Side-chain changes in a minibinder against ribosome maturation factor RimM

The binder covers a largely hydrophobic surface on RimM from Clostridia, where strands bearing leucine, isoleucine and proline lie beside a short helical stretch, with loops around the edge. The binder is a 63-residue miniprotein that meets this surface mainly through two helices. All structures here are computed, and each effect reflects how a prediction rates the interface rather than any measurement.

Target sequence: MKRPYLLIGACQRAHGIKGEILVKSLTEDNERFFQGLVCYAMDSAGEGPVEGLTLSGCRPPPQGLLLTFDGISTREAARRLTGKTLAVKREDALALTDEFEFYYGDLLGAELVDRQRGLLGSVTDILNAGSGIILLVSQAGEPDILIPFLRSIITAIDPECTTIQVDLPQGLFELYRQSQENHTEDD

Starting binder: HMLTKDEKAKFYAYVKSALDNDGPRDYLNAAIVFLAHLLAEADGDDYDEYMAMLIEVERRLAQ

The predicted pose of the binder on its target:
């Protein structure tokens, strides 16, 4: 079942005097927050009534975004958005790269399943440095695995991004897990 | 996200293995992603080393 809205941010609190609201981004790509973006504020978890908003400005401080919207120009008006989740309609999502592109906010929380090894954990963070992203995959009691988001590794992602099927290249799994058996030292 | 010392060592080891073993294209493509992250935090001699490795990876992929 496809979700009708792609979650892009969480409204934290009003900021300043001109209707800015501090938003925790659910994406690594701040360019998604361009002037004129049509988005929707909704109750947490994307349930309940939605309010349509048009983005009028974005300032990217280090720990989030300061957003303004058409018709929201005072601190009091911005306070209405506190605790709301921002989303775009999935059909309105921007394409930024070629055919192998996913909105990174959709990947958080997805479970990775390797063809040979089964469940590896869930995506807890995404690293982005220029021309590539890396999924940080965590499972209780195991070391984290850092997996490049590449077509040769990612074999399938279900439409709701709940499960990511992978086929890890030789050596990558052992770099993080069970590789210590082969490199064991008395340290 | 800043890479820890252990993460940098693992990225470096993977890239080195890909180059030393004349790795196939998929191996080299993953190495580029690791190198991009190493370069983003590198300075001085480390930057020069990682850049030299990137040039070599790209030279092999162009073949």
């Amino acid at each position: 079942m496809k979700r009708p809205y792609l979650l892009i941010g969480a409204c934290q609190r009003a900021h300043g005097i001109k209707g800015e609201i501090l938003v925790k981004s659910l994406t690594e790509d701040n360019e998604r927050f361009f002037q004129g973006l049509v988005c929707y504020a909704m109750d947490s978890a994307g349930e309940g009534p939605v309010e349509g908003l048009t983005l009028s400005g974005c300032r990217p401080p280090p720990q989030g975004l300061l957003l303004t919207f058409d018709g929201i120009s005072t601190r009091e008006a911005a306070r209405r958005l506190t605790g709301k989740t921002l989303a775009v309609k999935r059909e309105d999502a921007l394409a930024l790269t070629d055919e192998f592109e996913f909105y990174y906010g959709d990947l958080l929380g997805a479970e990775l399943v390797d063809r040979q090894r089964g469940l590896l954990g869930s995506v807890t963070d995404i690293l982005n440095a220029g021309s590539g992203i890396i999924l940080l995959v965590s499972q209780a009691g195991e070391p984290d695995i850092l997996i490049p988001f590449l077509r040769s590794i990612i074999t399938a992602i279900d439409p709701e991004c709940t499960t990511i099927q992978v086929d890890l290249p030789q050596g990558l799994f052992e770099l993080y897990r069970q590789s210590q058996e082969n490199h064991t030292e008395d340290d | 996200h800043m890479l820890t010392k252990d993460e940098k060592a693992k990225f470096y080891a993977y890239v080195k293995s890909a180059l030393d073993n004349d790795g196939p294209r998929d191996y080299l493509n993953a190495a580029i992603v690791f190198l991009a992250h190493l370069l983003a935090e590198a300075d001085g001699d480390d930057y020069d080393e990682y850049m030299a490795m990137l040039i070599e990876v790209e030279r092999r992929l162009a073949q």

At the start, the binder's first helix sets E7 and F11 against the target's strands, and K10 and Y14 against the target's helical residues L172, L175 and Y176. Its second helix lays V33, F34 and H37 around target I134. Each mutant is made from the incumbent, the best design so far, and compared with it.

1. V to E at position 33, in the second helix, is predicted to bind worse. The valine sits among target G132, I134, P148 and L150, whereas the glutamate mutant has no reliable placement. A charge is probably hard to accommodate in such nonpolar surroundings.

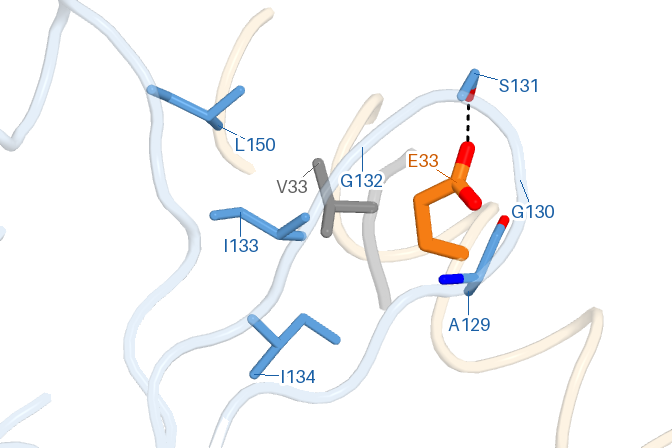
V to E at position 33 near target G132, I134 and L150, with the old side chain gray, the new one orange and target residues blue. Throughout, dashed lines are the polar contacts of just the one model drawn; only those that persist from model to model count as bonds in the text.

2. I to E at position 32, also in the second helix, gives a far better predicted binder. Neither residue keeps a contact with the target, so contacts do not explain the gain. Glutamate may simply suit a position exposed to water. This mutant becomes the incumbent, and E32 is carried forward.

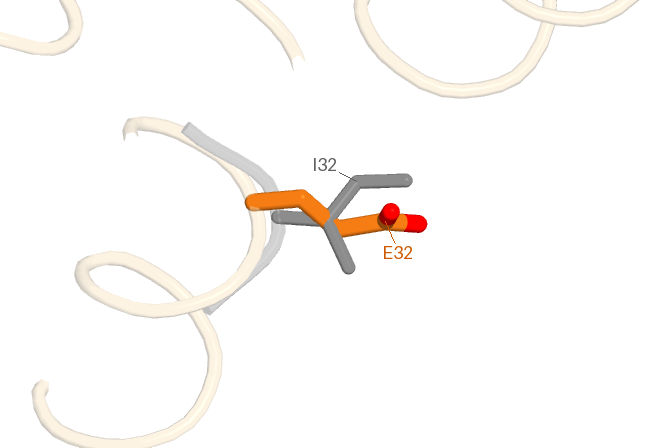
I to E at position 32, with no target residue near enough to draw.

3. E to A at position 7, in the first helix, is predicted to be deleterious. Glutamate rests against target L146, which alanine only grazes. The longer side chain seems to supply useful packing, and a new contact between binder D26 and target P169 does not make up for it.

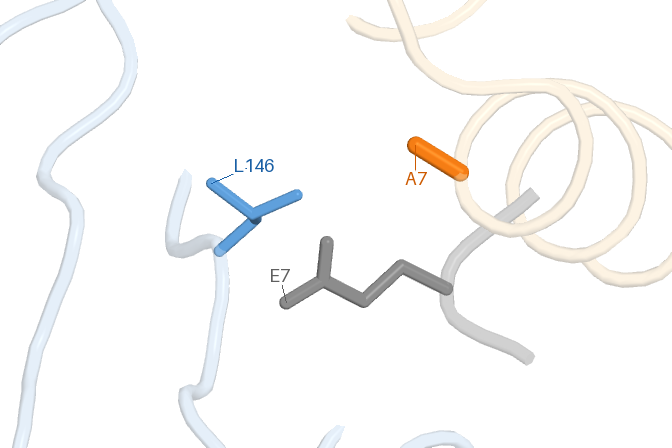
E to A at position 7 beside target L146.

4. With L to V at position 3 and K to Q at position 10, the mutant is predicted to bind worse. Position 3, in the opening loop, brushes target L127 either way, and Q10 retains lysine's contacts with target L175 and Y176. Binder H1 even gains packing against target D125 and L136, plus a backbone hydrogen bond to D125. These contacts leave the decline unexplained, and neither mutation can be singled out.

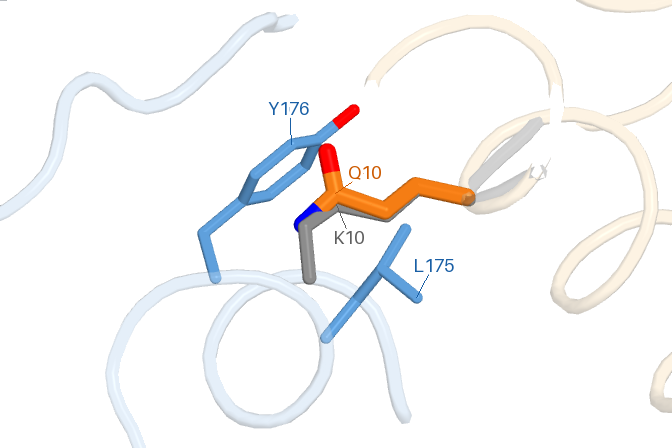
K to Q at position 10 near target L175 and Y176, with the old binder overlaid on the new pose.

5. V to I at position 33 together with F to L at position 34 makes a far poorer predicted binder. In the incumbent, both residues contact target I134 and P148, and F34 also reaches L172. The mutant cannot be placed with confidence. Both mutations preserve hydrophobicity, which suggests that shape matters too at the center of the interface.

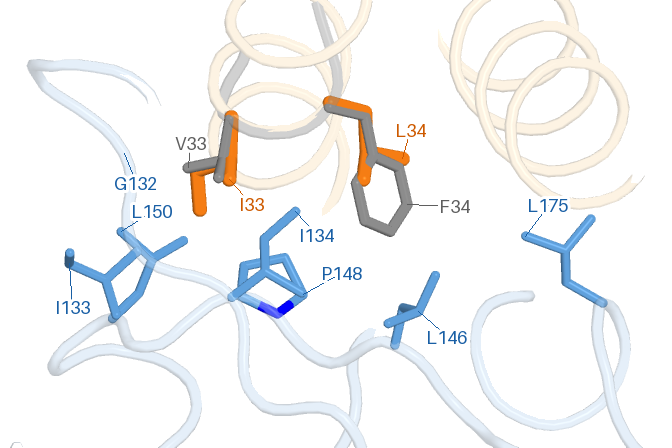
V to I at position 33 and F to L at position 34, overlaid on the earlier pose near target I134, P148 and L150.

6. Combining Y to D at position 14 with N to M at position 29 is predicted to be strongly deleterious. Y14 lies across target G171, L172 and L175, while N29, in the second helix, only skims target L150 and S152. No dependable pose emerges for the mutant. Replacing a packed ring with a charge is the likelier cause, though the pair does not isolate it.

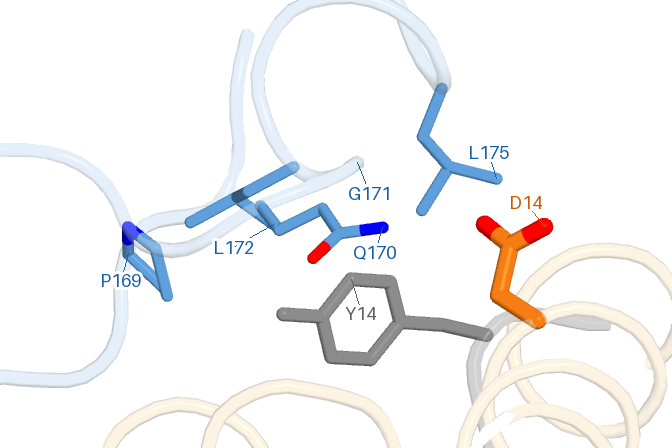
Y to D at position 14, overlaid on the earlier pose near target G171, L172 and L175.

7. H to N at position 37 is predicted to bind worse. Histidine contacts target L127, N128, A129 and I134 and hydrogen-bonds to the backbone of G132. Asparagine keeps only the I134 contact. It can form hydrogen bonds too, but is apparently too small to span this site.

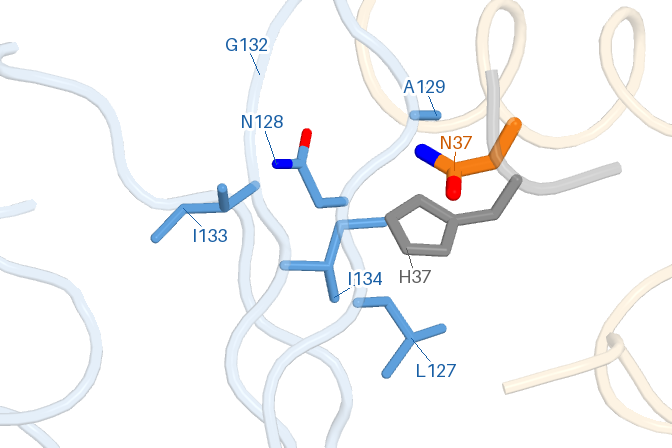
H to N at position 37 among target L127, A129, G132 and I134.

8. The mutant with Y to G at position 14 and A to S at position 30 is a much poorer predicted binder. Its position on the target is uncertain. Glycine removes the ring that covers target L172 and L175 and tends to loosen helices, while serine adds a hydroxyl where alanine lightly touches target P148 and L150. Either could contribute.

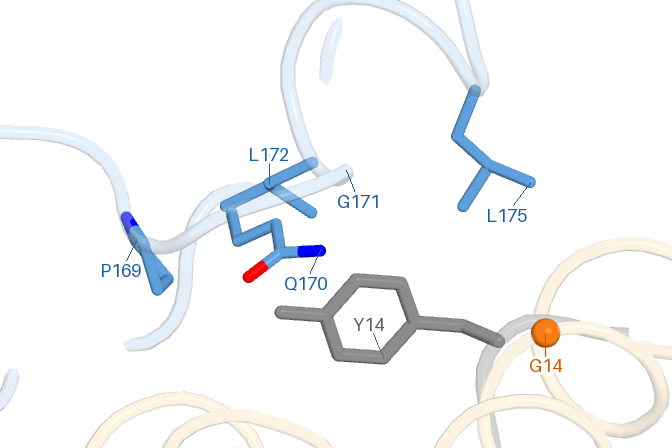
Y to G at position 14, overlaid on the earlier pose beside target G171, L172 and L175.

9. D to E at position 26 plus F to L at position 34 is predicted to bind far worse. Position 26 goes from grazing target S152 and P169 to packing against S152. L34 keeps target P148 but loses I134 and L172, and binder H37 loses target N128. Both mutants containing L34 fare badly, hinting that this site needs a ring, although each carries a second mutation.

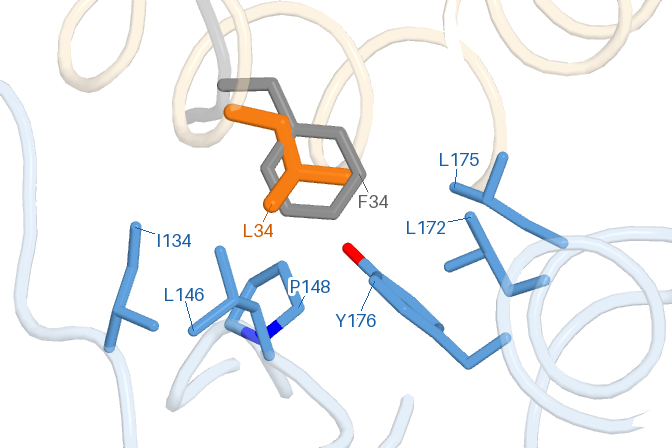
F to L at position 34 among target I134, P148 and L172.

10. Pairing K to L at position 10 with A to W at position 30 is predicted to be highly deleterious. K10 lies along target L175 and Y176, and A30 sits just within reach of target P148 and L150. Tryptophan may be too bulky for that gap, but without a trustworthy pose for the mutant this remains a guess.

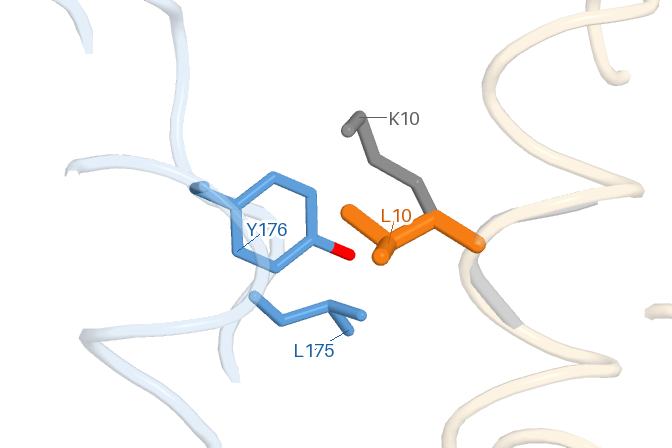
K to L at position 10, overlaid on the earlier pose by target L175 and Y176.

11. H to M at position 37 yields a far poorer predicted binder, with no well-defined placement. Methionine has length, but lacks histidine's flat ring and cannot replace its hydrogen bond to target G132. Taken with the asparagine result, this suggests that the site needs both shape and polarity.

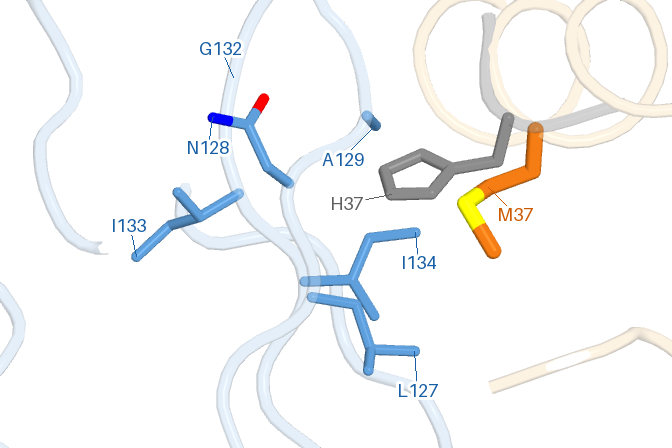
H to M at position 37 near target L127, N128, G132 and I134.

12. With Y to V at position 14 and P to D at position 24, the design is predicted to bind much worse. V14 still contacts target L172 and L175 but loses G171, and binder K10 loses target L175. New contacts from binder Y27 to target L172 and binder F34 to target L146 do not compensate. Loop position 24 has no lasting target contact in either form, though removing proline could affect the binder's fold.

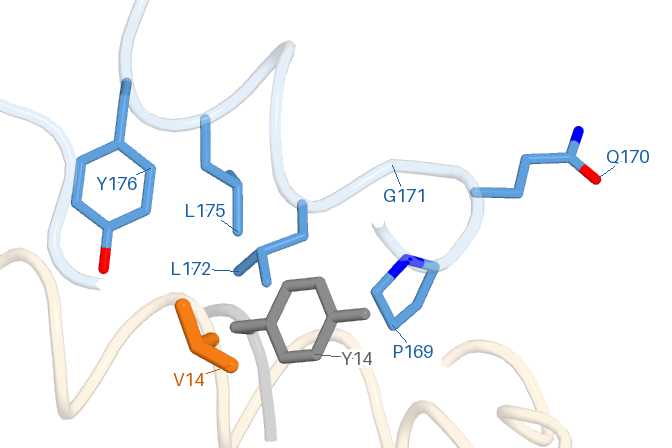
Y to V at position 14 beside target G171, L172 and L175.

13. F to Y at position 34 with A to I at position 36 is predicted to bind far better. Y34 gives up target L172 but keeps I134 and P148, and adds hydrogen bonds to target Y176 and the backbone of L146. I36 packs against target A129, which alanine only brushes. The added hydroxyl plausibly finds polar partners at the edge of the hydrophobic patch, but the gain belongs to the pair. Both mutations join the incumbent.

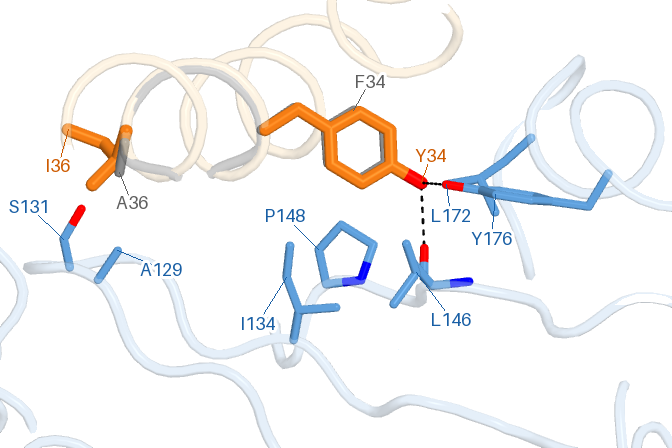
F to Y at position 34 and A to I at position 36 near target A129, L146 and Y176, with the old binder overlaid on the new pose.

14. I to S at position 36 and H to E at position 37 together make a much poorer predicted binder. S36 only skims target A129 and S131, and E37 keeps just A129 of histidine's partners. Binder V33 also loses target G132 and binder Y34 loses target I134, although binder Y14 gains a hydrogen bond to the backbone of target Q170. The result fits the earlier sensitivity of position 37.

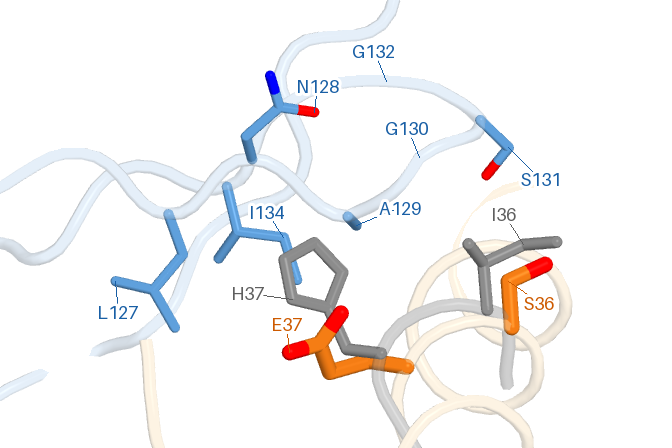
I to S at position 36 and H to E at position 37 along target L127 to G132 and I134.

15. Y to V at position 27 plus N to E at position 29 is predicted to be beneficial. Both old residues, early in the second helix, make only glancing contacts. V27 now rests against target Q170, and E29 hydrogen-bonds to target S152. Binder Y14 gains a hydrogen bond to the Q170 backbone, and binder D26 packs against target P169. A closer fit to these loops may explain the gain, and both mutations pass into the incumbent.

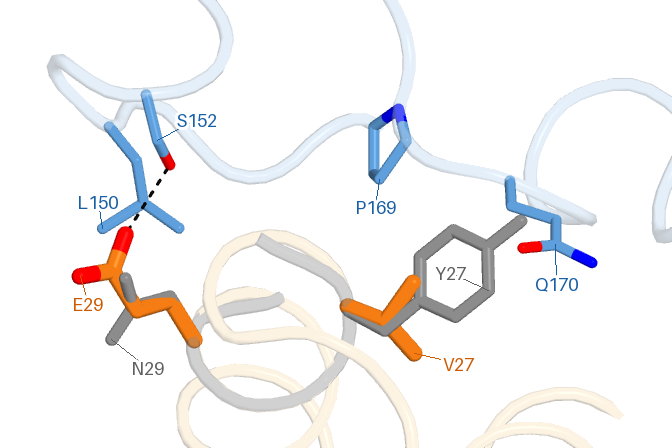
Y to V at position 27 and N to E at position 29 near target S152, P169 and Q170, with the old binder overlaid on the new pose.

16. Y to N at position 14 is predicted to bind far worse. Tyrosine packs against target G171, L172 and L175 while bonding to the Q170 backbone, and the asparagine mutant has no reliable pose. This single mutation isolates the position and supports the inference that aspartate, glycine and valine also lack the ring's reach and surface.

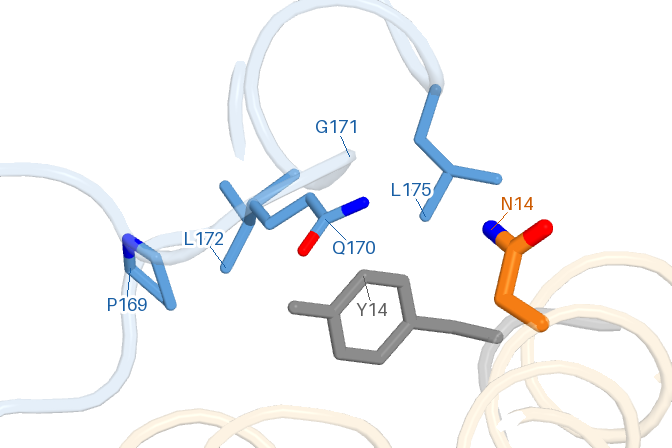
Y to N at position 14, overlaid on the earlier pose near target Q170, L172 and L175.

17. I to V at position 36 is predicted to be roughly neutral, so the incumbent keeps I36. The contact shifts from target A129 to neighboring G130, suggesting that either branched side chain fits this edge.

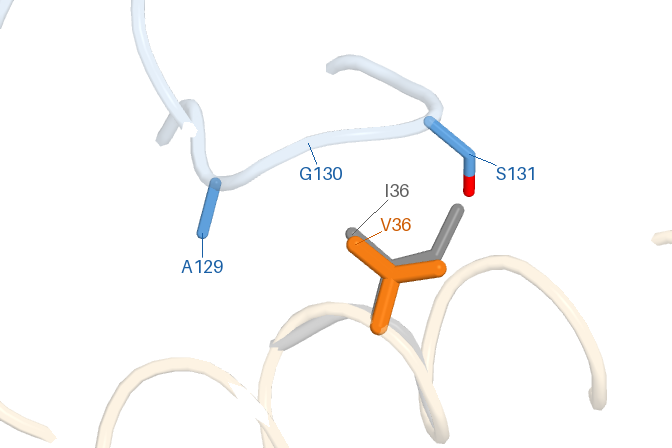
I to V at position 36 beside target A129, G130 and S131.

The best design overall is mutant 15, a far better predicted binder than the start, with a confidently modelled interface. It carries V27, E29, E32, Y34 and I36.

Final binder: HMLTKDEKAKFYAYVKSALDNDGPRDVLEAAEVYLIHLLAEADGDDYDEYMAMLIEVERRLAQ

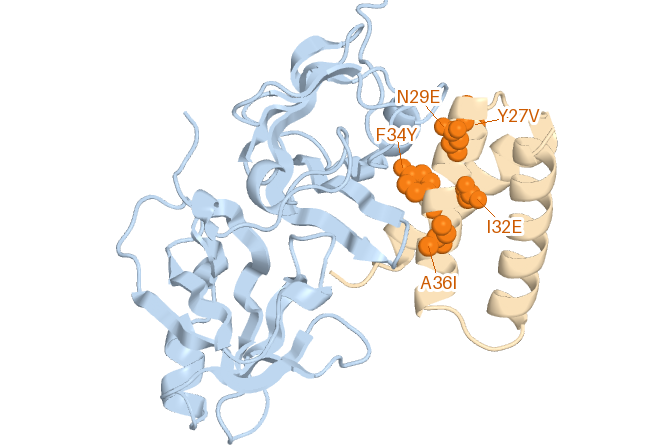
The final complex, with the target pale blue, the binder pale orange and side chains that differ from the start as orange spheres.

The predictions favor a closely fitted hydrophobic center flanked by rings that also form hydrogen bonds. On the binder, that means tyrosine at 14 against the target helix, valine at 33 among target I134, P148 and L150, tyrosine at 34 reaching target Y176 and the L146 backbone, and histidine at 37 reaching the target G132 backbone. Binder E7, K10 and F11 add packing, though F11 is never varied.

Around that center, they favor glutamate over isoleucine at binder position 32, either isoleucine or valine at 36, and V27 with E29 against the target's loops. They disfavor a negative charge at 33, alanine at 7, and loss of the ring at 14 or 37. Leucine at 34 and larger residues at 30 also look best avoided, though that evidence comes only from paired mutations.